The starting design is a 63-residue minibinder of three helices, modelled against the nucleoid-associated protein ENK18_23925 from Myxococcia. Every structure and outcome here is computed by a prediction model, not measured in an assay.

Target sequence: MDFDPNNLGGLGALLGGVQQKVQDMKARAAATQCTGEAGGGLVKVTLTGDYQVHAIEIGEGAMDDRELLEDLIRAAMAESLRQVQDQMKASMAELTGGLPIPPGLLPF

Starting binder sequence: SVSKEDLIRRLIRIALRNPYNSEARRMIVLLILAVEQVDPDDEEEEEEILEQIEDIVDELESQ

Predicted starting complex, target first:
């Protein structure tokens, strides 16, 4: 349920401002890209800050060995996920002022 | 008077009891952030806002 800042007086205005800050953070996350690499750059995986896969790039040297390629994809993806998680943690710390909010509670 | 720490703790507990209700979780996060960001410079307005939030918390706990 979205709060209408014109209802509830001061609380409504406060909640509207807070909601805008959350929306701004989500927009910044969606605009951010994190690239993980493996095999010296043979495989690159780029995720957006809201956990969408933006790109997968595979170099020719990785195409000769299926098991190696699969391992490199997993490694590049894991690195990309770690970068996104770190970025999100920093963004949430800024938004919450360091409050100990359980990660599963967050609105993404 | 109303304790910000107590309100935040109660809101977190309510959200954890409702893990599959994404709308409730979003509302609760907004309320937690509002408790954190309420302006302390106007003590009367701060108290009114925190009391309004406590009424909401009381209602949520009664469900």
């Amino acid at each position: 349920m979205d709060f209408d800042p014109n209802n509830l007086g001061g609380l409504g205005a406060l909640l509207g401002g807070v909601q805008q800050k959350v929306q701004d953070m989500k927009a910044r996350a969606a605009a951010t890209q994190c690239t993980g690499e493996a095999g010296g750059g043979l495989v690159k995986v780029t995720l957006t800050g809201d956990y969408q896969v933006h790109a997968i790039e595979i170099g020719e040297g990785a195409m000769d060995d299926r098991e190696l390629l699969e391992d490199l994809i997993r490694a590049a993806m894991a690195e990309s996920l770690r970068q996104v998680q770190d970025q999100m943690k920093a963004s949430m710390a800024e938004l919450t002022g360091g409050l100990p909010i359980p990660p599963g509670l967050l609105p993404f | 008077s109303v304790s910000k720490e107590d309100l935040i703790r109660r809101l977190i507990r309510i959200a954890l009891r409702n893990p599959y209700n994404s709308e409730a979780r979003r509302m609760i996060v907004l309320l937690i952030l509002a408790v954190e960001q309420v302006d302390p410079d106007d003590e009367e307005e701060e108290e009114e806002i925190l009391e309004q939030i406590e009424d909401i918390v009381d209602e949520l706990e009664s469900q």

The interface is mostly hydrophobic. On the binder's first helix, I8, I12 and A15 meet target L99, P102 and L105, respectively. On its third helix, I49, Q52 and I53 gather around target L11, near the other end of the target chain. The second helix reaches both regions: binder V29 rests on target L105, binder A34 on target L14, and binder L33 on target V18, L95 and T96. Hydrogen bonds join binder R25 to the backbone of target G104, and binder Q37 to target K21.

Each new design is made by mutating the best binder so far, called the working design, and is compared with it.

The A15->N variant is set against the starting design, and its predicted binding is weaker. Asparagine still touches target L105 from the first helix, but binder L31 loses target L15 and binder I32 loses target I101. A larger, polar amide probably sits less comfortably beside leucine than alanine's methyl group does, and may shift the packing elsewhere. Alanine stays.

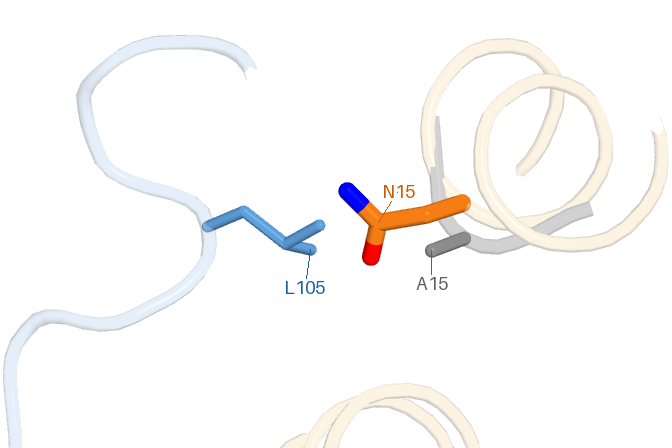
Binder mutation A15->N beside target L105, with the old side chain in gray, the new one in orange and the target's residues in blue. Each close-up shows one of several predicted models, with close polar atoms joined by dashes; the text follows the consensus of the predictions, so the two can differ.

With L31->I, predicted binding stays put. Leucine at this second-helix position lies against target L15, whereas isoleucine, which branches closer to the backbone, only grazes it. Meanwhile binder L16 picks up target L105, so the loss and gain may offset each other. The mutation is not kept.

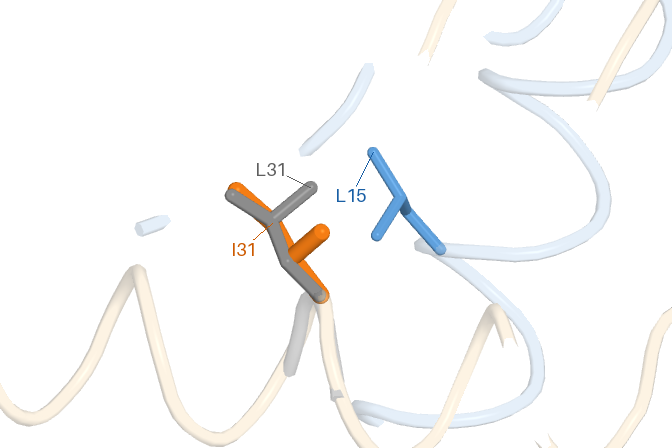
Binder mutation L31->I beside target L15.

Introduced into the working design, V29->F is a large improvement in predicted binding. From the middle of the second helix, valine contacts target L105, while phenylalanine reaches target L95, T96, I101, L106 and P107 instead. Binder L16 also gains target P102, although binder I32 loses target I101. The likely explanation is that the broad aromatic ring fills a hydrophobic space that valine is too short to occupy. This becomes the working design.

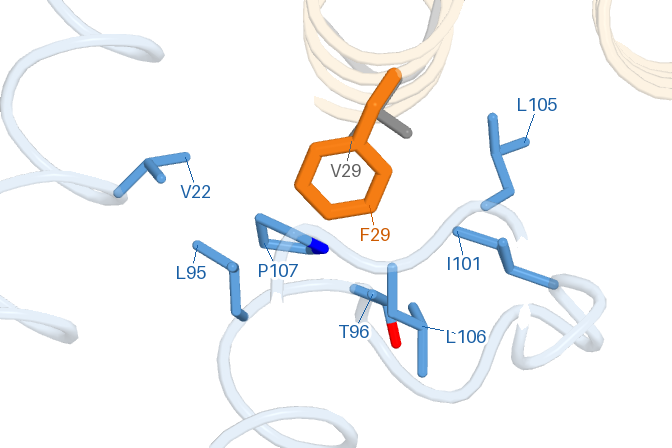
Binder mutation V29->F among target V22, L95, T96, I101, L105, L106 and P107.

Set against this new working design, M27->R is indistinguishable in predicted binding. Methionine, on the second helix, lies against target M1 and F3. Arginine keeps the contact with target F3, hydrogen-bonds to the backbone of target M1 and forms a salt bridge with target D2, while binder F29 loses target L106. Polar bonds at a potentially mobile chain end may do little more than replace bonds to water. Methionine stays.

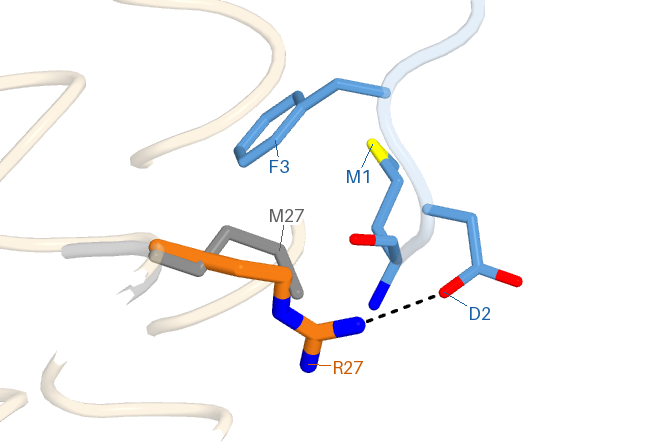
Binder mutation M27->R beside target M1, D2 and F3.

With Q52->E, modelled binding holds steady. Both side chains rest on target L11 from the third helix, and binder F29 again loses target L106. Glutamate has nearly the shape of glutamine, so its methylene groups can presumably supply the same packing despite the added charge. The working design is unchanged.

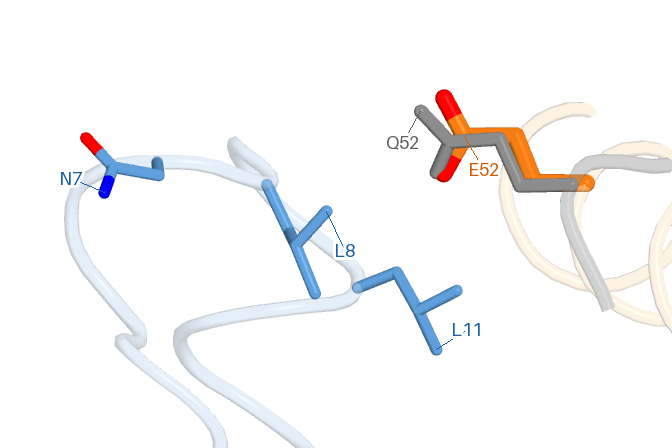
Binder mutation Q52->E beside target N7, L8 and L11.

Introduced together, I12->L/A24->E/R25->I/V38->I are a large setback for predicted binding. Binder I12 sits against target P102, but leucine there only brushes target P102 and L105. Isoleucine at 25 still meets target L105, yet cannot make arginine's hydrogen bond to the backbone of target G104. Position 24 has no stable target contact either way, and loop position 38 keeps target L14.

Elsewhere, binder L16 loses target P102, and binder F29 trades target T96 and L106 for M92. A looser hold on the target's C-terminal stretch is a plausible cause, but no single mutation can be blamed. None is kept.

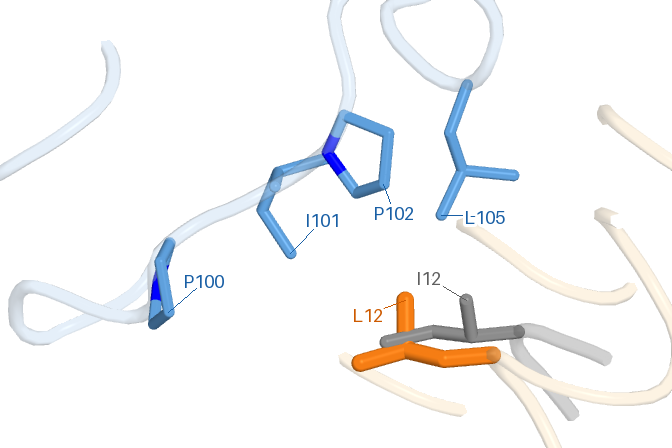
Binder mutation I12->L beside target P100, I101, P102 and L105.

Compared with the working design, A15->F/I28->V/I32->W/A34->L is predicted to bind far less well. The variant cannot be placed reliably on the target, so there are no new contacts to read. Beforehand, binder A15 and A34 fit against target L105 and L14, respectively, binder I32 skims target L99, I101 and L105, and binder I28 has no lasting contact. Enlarging both alanines while adding tryptophan may crowd the interface. The design is set aside.

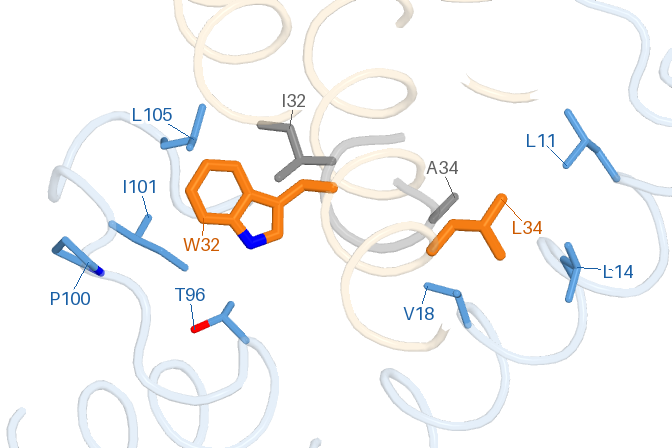
Binder mutations I32->W/A34->L with target L11, L14, V18, T96, P100, I101 and L105.

After Y20->A, predicted binding remains about where it was. This binder loop position makes no consistent contact with the target as either tyrosine or alanine, which probably explains why removing a whole ring matters so little. Tyrosine stays.

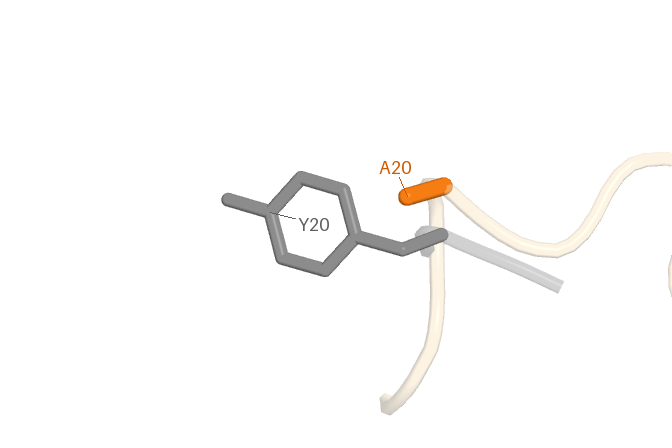
Binder mutation Y20->A, with no target residue near enough to be drawn.

In the working design, R26->P/I28->L/L31->G/L60->D is a severe setback for modelled binding, and no dependable arrangement of the complex emerges. Originally binder R26 grazes target Q19 and binder L31 rests on target L15, while positions 28 and 60 make no regular target contact. Proline interrupts helical hydrogen bonding and glycine makes a backbone more flexible, so the second helix may be destabilized. Aspartate could also disturb the third helix. These possibilities cannot be separated here, and the set is dropped.

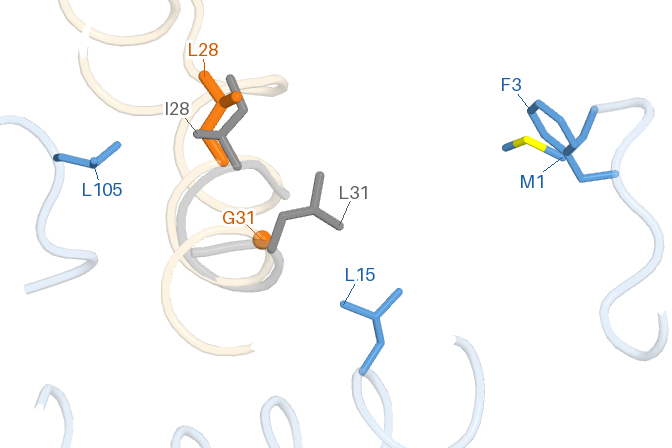
Binder mutations I28->L/L31->G with target M1, F3, L15 and L105.

The L33->K variant is set against the working design, and its predicted binding is far inferior. Leucine touches target V18, L95 and T96, linking helices from opposite ends of the target sequence. With lysine, the binder has no trustworthy position on the target. Burying a charge in this largely nonpolar site is probably costly, and this time the effect belongs to a single mutation. Leucine stays.

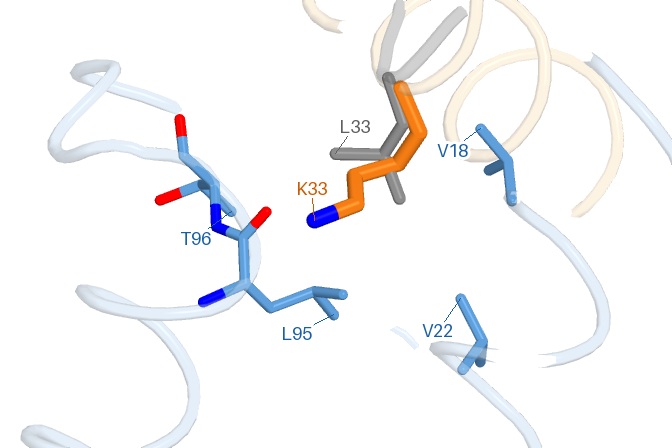
Binder mutation L33->K, overlaid on the earlier design's pose, with target V18, V22, L95 and T96.

With I56->V, computed binding is essentially unchanged. Isoleucine on the third helix only just reaches target L11, and the shorter valine makes no lasting contact. Binder M27 loses target M1 and binder F29 loses target L106, suggesting that these contacts are peripheral. The mutation is not carried forward.

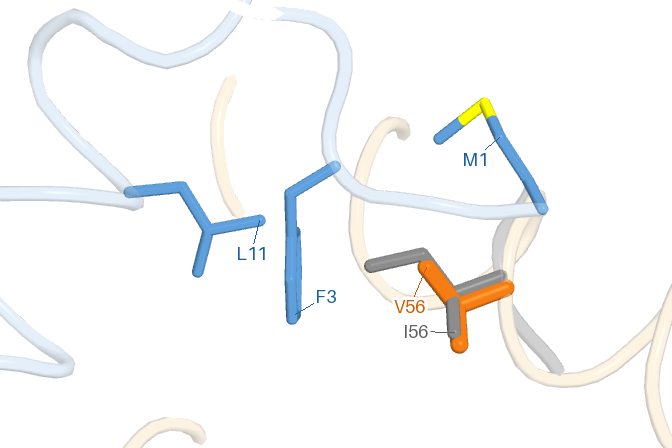
Binder mutation I56->V with target M1, F3 and L11.

Introduced as a set, R26->Y/E36->I/Q37->Y/E59->R is an improvement in predicted binding. Where binder R26 only brushes target Q19, tyrosine hydrogen-bonds to target Q23 and leans on target P107. Isoleucine at 36 keeps glutamate's contact with target L99 and adds target T96. Tyrosine at 37 gives up glutamine's hydrogen bond to target K21, but lies against target K21 and V18 and bonds to the backbone of target L95. Position 59 has no stable target contact before or after.

Binder M27 loses target M1, and binder F29 loses target T96 and I101. The added nonpolar surface on the second helix, with tyrosines that can both pack and hydrogen-bond, plausibly outweighs these losses, though the credit belongs to the set. All four mutations enter the working design.

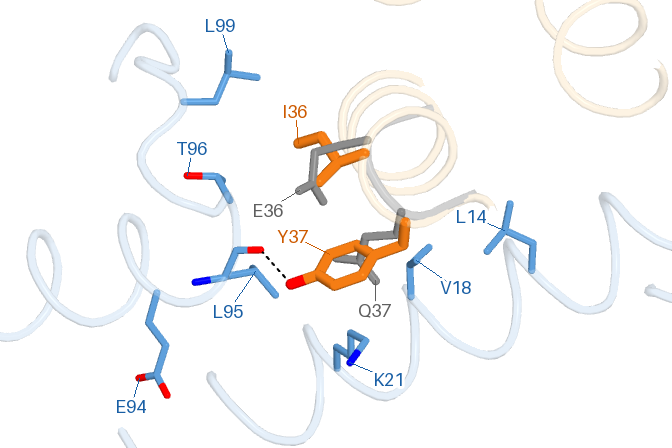
Binder mutations E36->I/Q37->Y among target L14, V18, K21, E94, L95, T96 and L99.

Against the updated working design, A15->E/L30->F/L33->W/I49->L has much weaker predicted binding, and its placement is too uncertain to show contacts. All the replaced residues serve the interface: binder A15 meets target L105, binder L30 meets target F3, V18 and Q19, binder L33 meets target V18 and L95, and binder I49 meets target G10, L11 and L14. A charge beside target L105 or oversized rings in the middle of the interface could each contribute. The design is discarded.

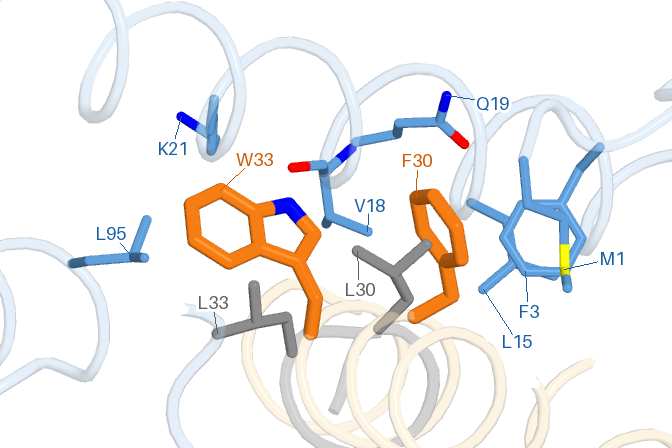
Binder mutations L30->F/L33->W, overlaid on the earlier design's pose, with target residues including F3, V18, Q19 and L95.

When M27->R is tried in this newer background, predicted binding stays level. Methionine touches target F3, while arginine now finds no steady partner. The earlier salt bridge does not reappear, which fits the idea that it contributes little. Methionine is retained.

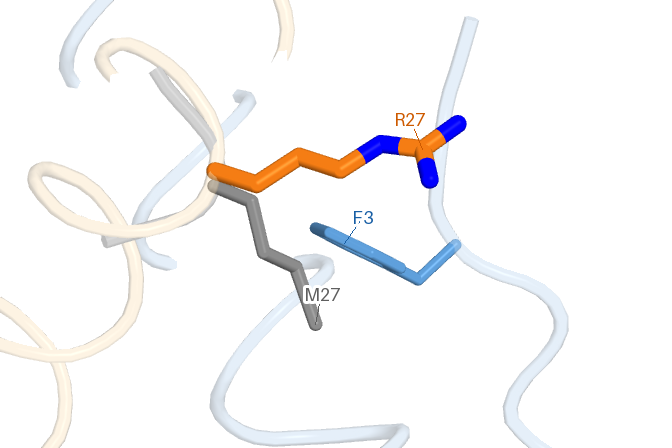
Binder mutation M27->R beside target F3.

Introduced into the same background, Q52->E is neutral for predicted binding. Glutamine here donates a hydrogen bond to the backbone of target L8, which charged glutamate cannot do, but both lie against target L11. That bond therefore seems dispensable. Glutamine stays.

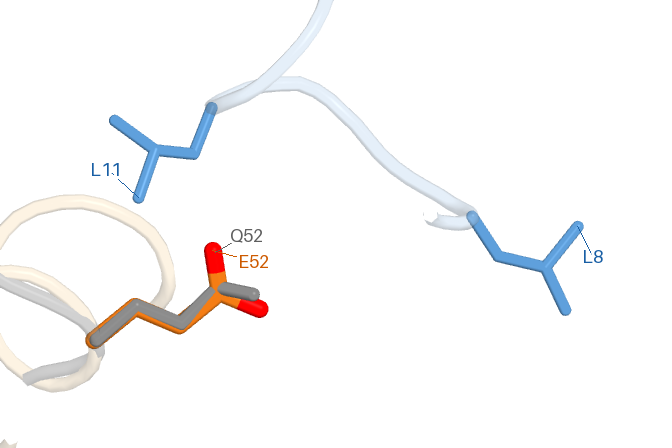
Binder mutation Q52->E beside target L8 and L11.

The Y26->H/L33->E/Y37->W/Q52->D variant is compared with the working design, and its modelled binding is far poorer. No reliable complex is predicted, so only the old contacts offer clues. The mutations replace the binder side chains that hydrogen-bond to target Q23, L95 and L8, and put a charge where binder L33 meets target V18 and L95. The result with L33->K makes that charge a reasonable suspect, although this design does not isolate it. The set is not kept.

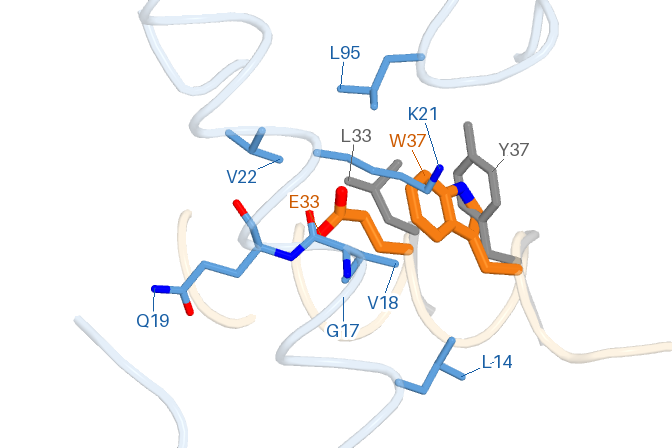
Binder mutations L33->E/Y37->W, overlaid on the earlier design's pose, with target residues including V18, K21, V22 and L95.

The best design overall carries R26->Y/V29->F/E36->I/Q37->Y/E59->R. It is predicted to bind far better than the starting design, and its interface is modelled with confidence.

Final binder sequence: SVSKEDLIRRLIRIALRNPYNSEARYMIFLLILAVIYVDPDDEEEEEEILEQIEDIVDRLESQ

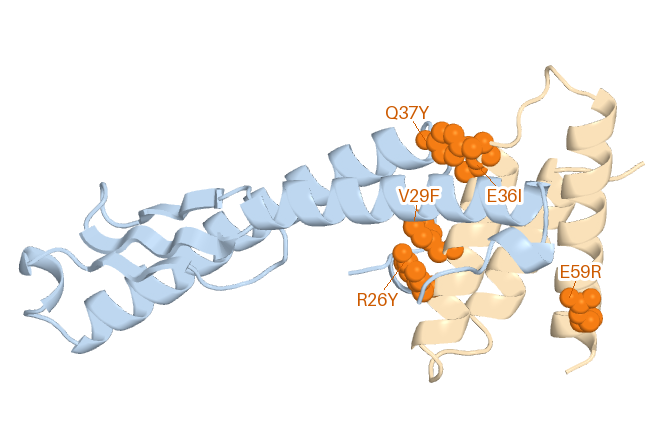
The whole final complex, with the target in pale blue, the binder in pale orange and the side chains that differ from the start as orange spheres.

For this target, the predictions favor a binder whose second helix presents a continuous hydrophobic face to both ends of the target chain. The clearest evidence supports phenylalanine at binder position 29, which finally sits against target V22, M92, L95 and P107, and leucine at 33, against target V18 and L95. Tyrosines at 26 and 37 and isoleucine at 36 are favored as part of a group. Around them, the best design keeps alanine at 15 and 34, aliphatic side chains at 8, 12, 16, 30, 38, 49 and 53, and arginine at 25 to bond with the target backbone.

The predictions disfavor a charge at binder position 33 and a larger polar residue at 15. Less certainly, because the mutations come in combinations, they warn against crowding positions 15, 30, 32, 33 and 34, altering 12 and 25 together, or placing proline and glycine in the second helix. The substitutions tried singly at 20, 27, 31, 52 and 56 make little difference, so the predictions reward a good hydrophobic fit at the center more than extra polar bonds at the edge.